Nanobody substitutions against a DUF559 protein

The target is a DUF559 domain-containing protein from Alphaproteobacteria.

Target sequence: MPIATARTLRKRLTPQEARLWVQLRQLKSRGYHFRRQAPIGRYIVDFVCFGAKIVIEADGGQHGMPDGIAADQQRDAFLRGEGFRVLRFWNSDIDRHFDGVMQTVLDALPPPPVRPD

Starting nanobody binder, numbered sequentially: QLQLVESGGGLVQAGGSLRLSCTASGFTNSMGWFRQGPGKEREFVASIPRIGGYTYYADSVKGRFTISRDNAKNTLYLQMNSLKSEDTAVYYCAASSRAFGTEVGEFDYWGKGTRVTVSS

Predicted structure:
Amino acid sequence: MPIATARTLRKRLTPQEARLWVQLRQLKSRGYHFRRQAPIGRYIVDFVCFGAKIVIEADGGQHGMPDGIAADQQRDAFLRGEGFRVLRFWNSDIDRHFDGVMQTVLDALPPPPVRPD
Amino acid sequence: QLQLVESGGGLVQAGGSLRLSCTASGFTNSMGWFRQGPGKEREFVASIPRIGGYTYYADSVKGRFTISRDNAKNTLYLQMNSLKSEDTAVYYCAASSRAFGTEVGEFDYWGKGTRVTVSS
């Protein structure tokens, strides 16, 4: 069977995850190395920067129902207990308020070290 | 079980100022203020993420209201200046499980509200 079968075994980014990734990977030039689909404990997170201890999650927007909120809270509490700051966004906000979403991400990053003169 | 308790509401003359506070019983992500005037639907006033100072305001309050928070005290604030009779409402503190939010449906936890009355 051809190479396409092996490639279909890997998770594909949603359009919203792809949009975020374009911006997040550009932060490498500032010293922030984001990974996609990374394991932390029993969870696979959408994006993580281990050096900054930041996790970013993009969630399907139409299912912001109360039961989904409780599961997100449990997952996020675990990640915070592991020392991560968790930024979770609805896909609808990524679509409609992308500049605000990215500004929230950027404001949460620790500043890079500044060498004294 | 997250509890949000507002305080600081009261009677104030038009042109005056008032500062609302909201204490959360635990960890919060995005927080916001909403209000419901007589005969109106609950509407967005302002929101703030947990980290950083990037804030959002309804057009009707821009330049007059300032949202802020103190995460060490689990407290959200709303400084309201240049108050108008149209600002008369019950003001509700809200918290979201998400890092961003500007709409009622994006907020999962609500306080009981504090009344603000602006007299002419």

However plausible they look, all structures and binding effects here are computed, not measured.

Trial 1. Tighter or looser binding after Arg98Gly and Ala99Val, in the binder's CDR3 loop?

Result: Far looser, by prediction. In the starting design, our first baseline, Arg98 forms salt bridges with target Asp59 and Asp72 and lies against Arg88, Phe89 and Trp90. Binder Ala99 rests on target Leu87 and Phe89, hydrogen bonding backbone to backbone with Arg88. The variant cannot be placed reliably, and either substitution could be responsible.

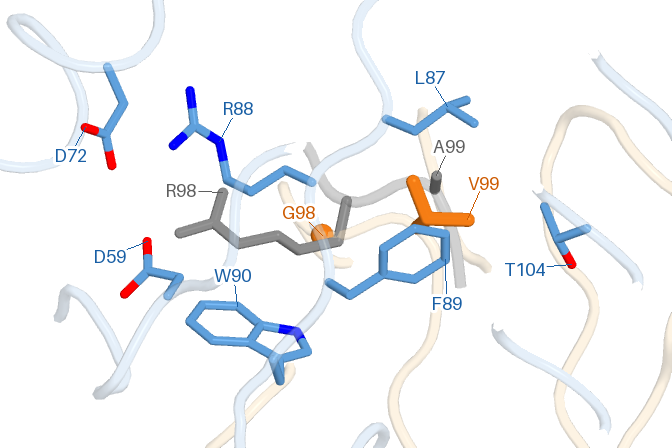
Arg98Gly and Ala99Val near target Asp59, Leu87 and Phe89, with old side chains gray, new ones orange and target residues blue. Here and below, any dashes link polar atoms that lie close in one sampled model; some don't hold up in repeat predictions, and the text doesn't count them.

Trial 2. True or false: Ala99Trp with Asp108Ile, both in CDR3, would boost the binder's affinity.

Result: False; predicted affinity drops sharply. Binder Asp108 touches target Ile69 in the baseline, but the variant yields no trustworthy complex. Tryptophan may be too large for alanine's place against the target strand, though its effect is not isolated.

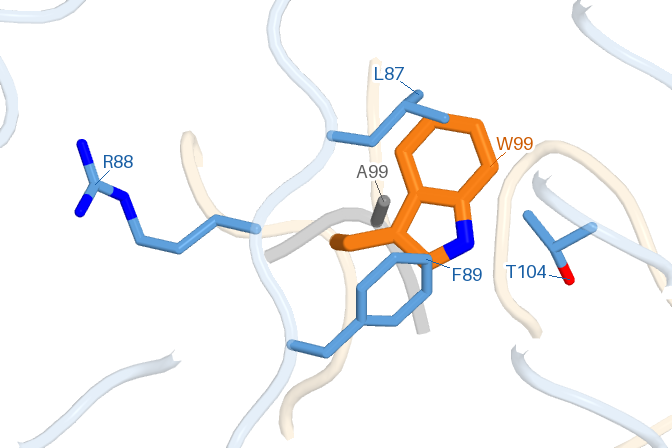
Ala99Trp beside target Leu87, Arg88, Phe89 and Thr104.

Trial 3. Is the interaction likely to be reinforced by Arg98Gly and Ala99Pro in the binder?

Result: No, it is predicted to be badly undermined. No dependable binding arrangement emerges. Glycine removes the side chain that makes the salt bridges, and proline lacks the backbone hydrogen used in strand pairing, so both are suspects.

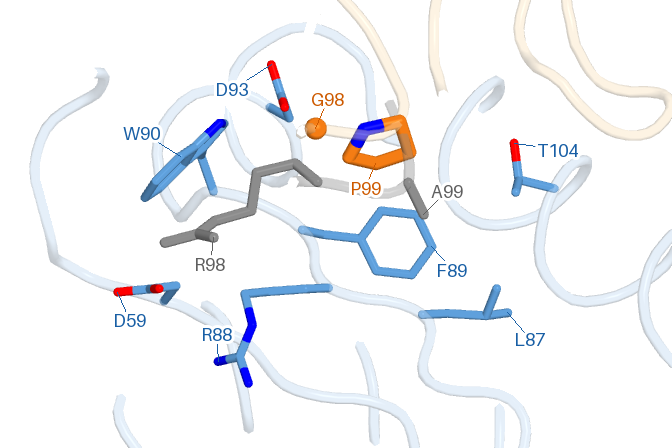
Arg98Gly and Ala99Pro with target Asp59 and Leu87 through Trp90.

Trial 4. Tighter or looser binding after Phe27Trp in the binder's CDR1 and Thr102Ile in its CDR3?

Result: Much looser, as modelled. In the baseline, Phe27 leans on target Arg80, while binder Thr102 only grazes target His97. The variant's position is uncertain, so contacts cannot explain the loss.

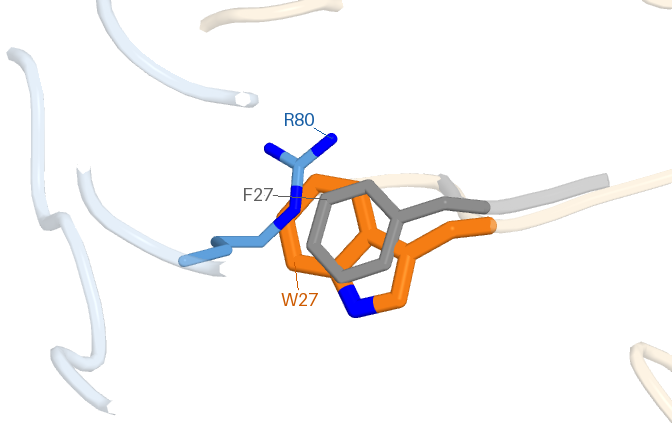
Phe27Trp near target Arg80, with the variant laid onto the baseline's pose.

Trial 5. True or false: Ser97Asn with Arg98Tyr, in CDR3, would raise the binder's affinity.

Result: True, predicted affinity goes up, and this becomes the baseline. Tyr98 trades the salt bridges for a hydrogen bond and packing with target Asp59, and still lies against Arg88, Phe89 and Trp90. It also removes a positive charge from beside target Arg88, which plausibly relieves repulsion. Binder residue 97 stays peripheral. Elsewhere, binder Glu106 gains contact with target Trp90, and binder Asp108 leaves target Ile69.

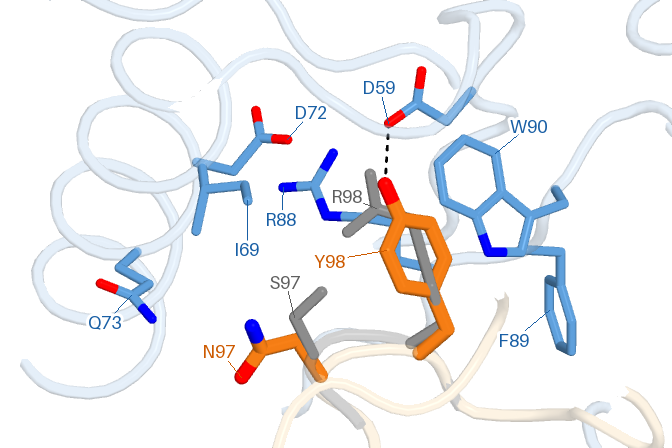
Ser97Asn and Arg98Tyr among target Asp59, Asp72, Arg88 and Trp90.

Trial 6. Are Asn97Asp and Tyr98Gly likely to reinforce the binder's hold?

Result: No, they are expected to weaken it greatly. Gly98 loses the ring's packing and its bond to target Asp59, merely brushing Arg88, while binder Asp97 only skims target Gln73. Binder Phe27 and Tyr109 also lose their contacts, although Ile51 and Tyr56 gain some. The missing ring seems the likeliest cause, but the added charge may contribute.

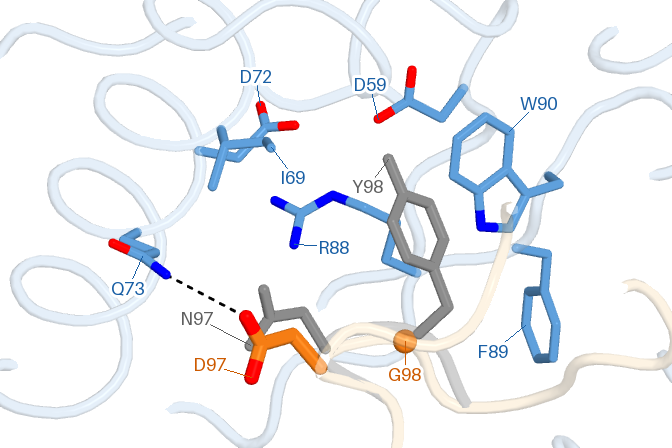
Asn97Asp and Tyr98Gly near target Asp59, Gln73 and Arg88.

Trial 7. Tighter or looser binding after Tyr98His and Glu106Gln in the binder's CDR3?

Result: Neither, really; the prediction is about level, and the baseline stays. His98 reproduces tyrosine's packing and its hydrogen bond to target Asp59. Binder Gln106 remains against target Trp90 and replaces a like-charge encounter with Asp93 by hydrogen bonds to Ser92 and Asp93. That looks attractive, yet the pair brings no net gain.

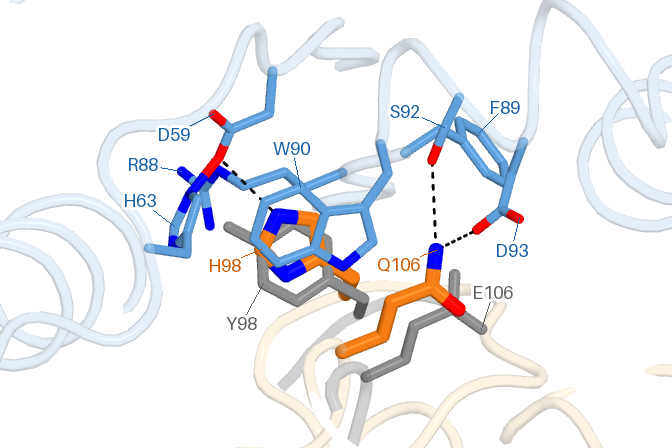
Tyr98His and Glu106Gln with target Asp59, Trp90, Ser92 and Asp93.

Trial 8. True or false: Phe27Tyr in CDR1 with Gly52Ala in CDR2 would boost the binder's affinity.

Result: False; computed affinity goes down. Binder residue 27 still rests on target Arg80, and binder residue 52 still hardly reaches target Asp107. However, binder Gly53 loses its backbone hydrogen bond to Asp107, and binder Tyr54 loses contact with target Asp99. Perhaps alanine disturbs a loop shape that glycine allows.

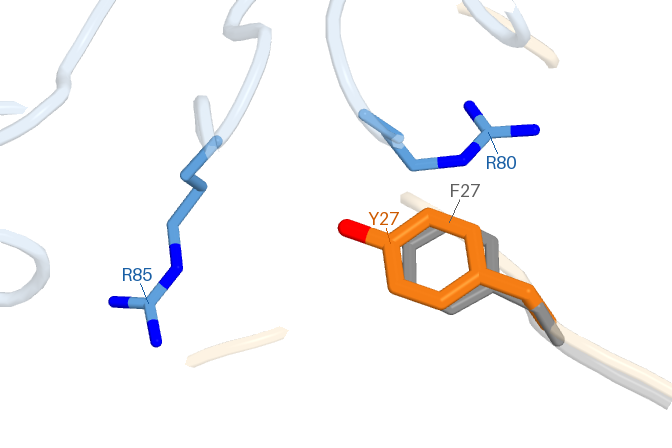
Phe27Tyr beside target Arg80 and Arg85.

Trial 9. Is the interaction likely to be strengthened by Asn97Thr and Tyr98His in the binder?

Result: No, it is predicted to stay much as it is, so the baseline holds. Threonine, like asparagine, makes only glancing contacts. Histidine again keeps the bond to target Asp59 and the packing on Arg88, Phe89 and Trp90, suggesting that it can stand in for tyrosine.

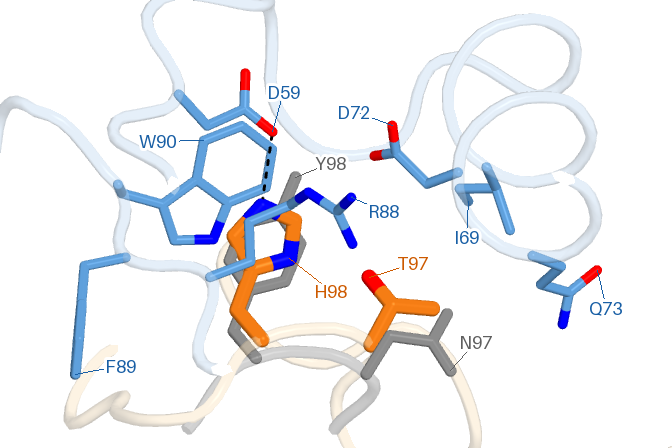
Asn97Thr and Tyr98His near target Asp59, Gln73, Arg88 and Trp90.

Trial 10. Tighter or looser binding after Asn29Asp in the binder's CDR1 and Tyr109Trp at the end of its CDR3?

Result: Tighter, by prediction, and both substitutions enter the baseline. Tyr109 hydrogen bonds to target Gln73, whereas tryptophan lies across both Ile69 and Gln73. A broader ring may cover this helix better. Binder residue 29 scarcely meets target Val86 in either form, though a contribution from its new charge cannot be excluded.

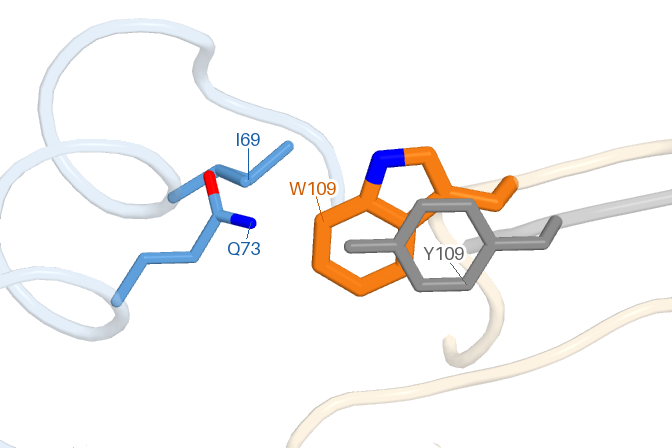
Tyr109Trp beside target Ile69 and Gln73.

Trial 11. True or false: Ser30Val in CDR1 with Asp108Ala in CDR3 would lift the binder's affinity.

Result: True, modelled affinity rises, and the pair is carried forward. Binder Asp108 is back against target Ile69 in the baseline, and alanine keeps that contact. A methyl group probably suits this hydrophobic neighbor better than a carboxylate does. Binder residue 30 has no consistent target contact before or after, so any effect there is presumably indirect.

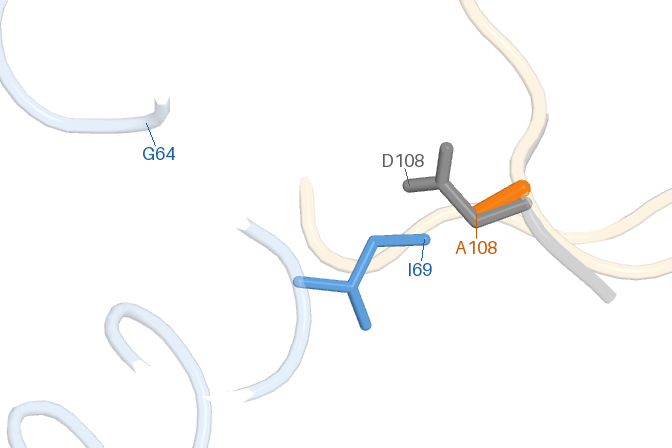
Asp108Ala near target Gly64 and Ile69.

Trial 12. Are Gly53Asn in CDR2 and Ala99Ile in CDR3 likely to reinforce the binder's grip?

Result: No, the predicted grip weakens. Ile99 keeps alanine's contacts and also reaches target Thr104, so some extra bulk can fit. Meanwhile, binder residue 53 loses its backbone bond to target Asp107, and binder Tyr54 its hydrogen bond to target Gln103. These losses may outweigh the added packing.

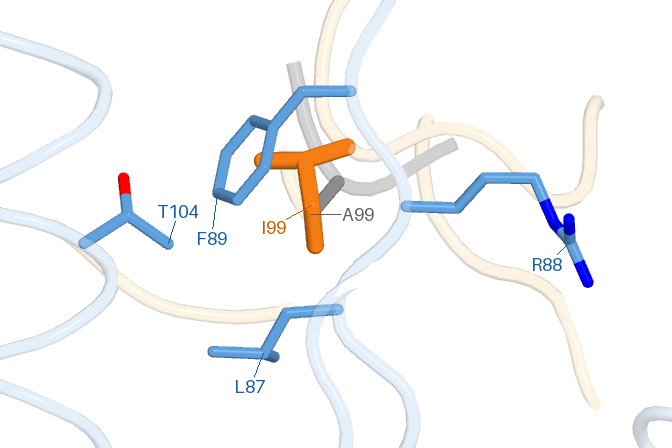
Ala99Ile among target Leu87, Arg88, Phe89 and Thr104.

Trial 13. Tighter or looser binding after Ile51Gln in the binder's CDR2 and Tyr98Met in its CDR3?

Result: Neither, as computed, and the baseline is unchanged. Met98 keeps the packing without hydrogen bonding to target Asp59, hinting that filling this space matters more than the bond. Where binder Ile51 rests on target Arg85, glutamine hydrogen bonds to it and to the backbone of target Thr104. The backbone bond to target Asp107 shifts from binder Gly53 to Tyr54, which loses other contacts. Gains and losses could also be cancelling.

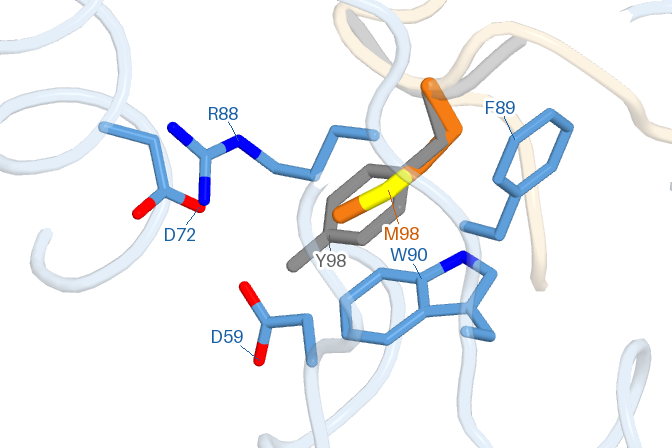
Tyr98Met with target Asp59, Arg88, Phe89 and Trp90.

Trial 14. True or false: Tyr98Trp with Ala99Leu would boost the binder's affinity.

Result: False; expected affinity falls steeply. The baseline's Tyr98 and Ala99 lie along the target strand from Leu87 to Trp90, and the variant finds no convincing placement. Enlarging both neighbors at once may crowd that strand.

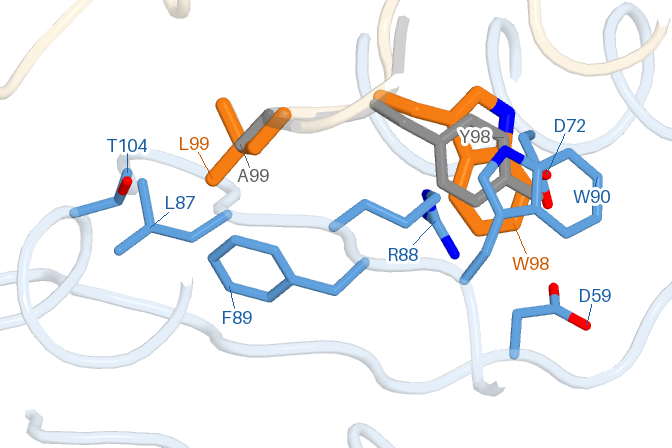
Tyr98Trp and Ala99Leu near target Asp59 and Leu87 through Trp90.

Trial 15. Is the interaction likely to be reinforced by Ile51Val and Ala99Arg in the binder?

Result: No, it is severely undermined in the prediction. The modelled complex is too uncertain to read. Valine shortens the side chain that meets target Arg85, while arginine brings length and charge to alanine's place on target Leu87 and Phe89. The latter seems the greater mismatch.

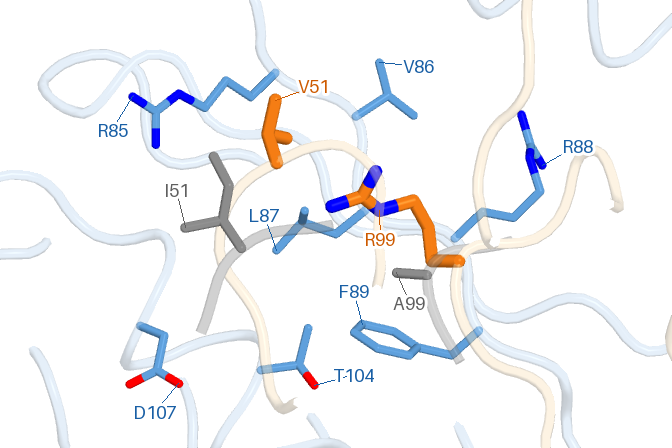
Ile51Val and Ala99Arg beside target Arg85, Leu87 and Phe89.

Trial 16. Tighter or looser binding after Gly105Ser and Trp109Tyr in the binder's CDR3?

Result: Neither; predicted binding is about the same, and the baseline remains. Unlike glycine, Ser105 engages the target steadily, hydrogen bonding to His63 and the backbone of Gly64. Binder Tyr109 regains its bond to target Gln73 but gives up tryptophan's packing on Ile69 and Gln73. The two changes may offset each other.

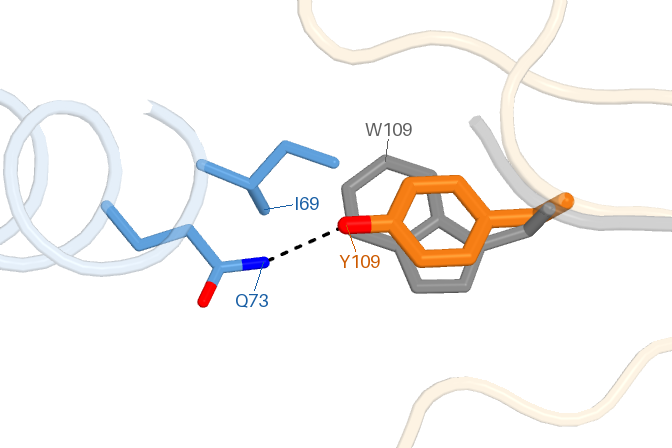
Trp109Tyr beside target Ile69 and Gln73.

The best design overall comes from trial 11. It carries Asn29Asp, Ser30Val, Ser97Asn, Arg98Tyr, Asp108Ala and Tyr109Trp, and is predicted to bind far better than the start, with a confidently modelled interface.

Final sequence: QLQLVESGGGLVQAGGSLRLSCTASGFTDVMGWFRQGPGKEREFVASIPRIGGYTYYADSVKGRFTISRDNAKNTLYLQMNSLKSEDTAVYYCAASNYAFGTEVGEFAWWGKGTRVTVSS

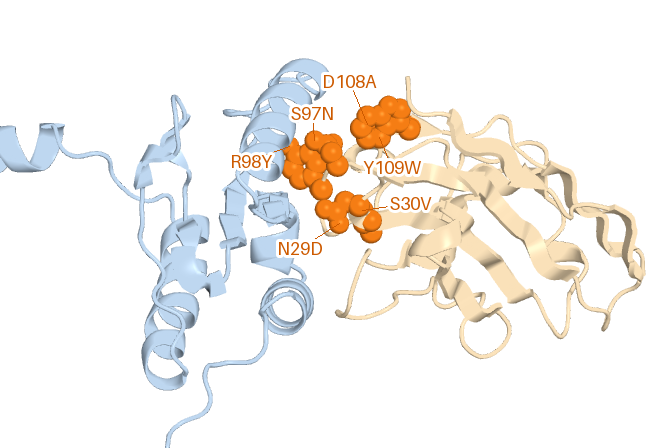
The whole final complex, with the target pale blue, the binder pale orange and side chains that differ from the start as orange spheres.

So what does this target want from a binder? The predictions favor a CDR3 that lies along the target strand from Leu87 to Trp90. At binder position 98, they favor a substantial, uncharged side chain: tyrosine, with histidine and methionine comparable in the pairs tried. At 99, they favor alanine, its backbone bonded to target Arg88. Next to it, binder Phe100, never varied, rests on target Phe89, Asp93, His97 and Gly100.

Around that core, the favored design meets target Ile69 with a small nonpolar residue at binder position 108 and a broad aromatic at 109. It keeps binder Phe27 on target Arg80, binder Ile51 on target Arg85, and a glycine-rich CDR2 whose Gly53 and Tyr54 hydrogen bond to target Asp107 and Gln103, respectively.

The predictions argue against glycine at binder position 98, proline or larger side chains at 99, enlarging Phe27, and replacing Gly52 or Gly53. Because every substitution is tried with a partner, each of these preferences remains an inference.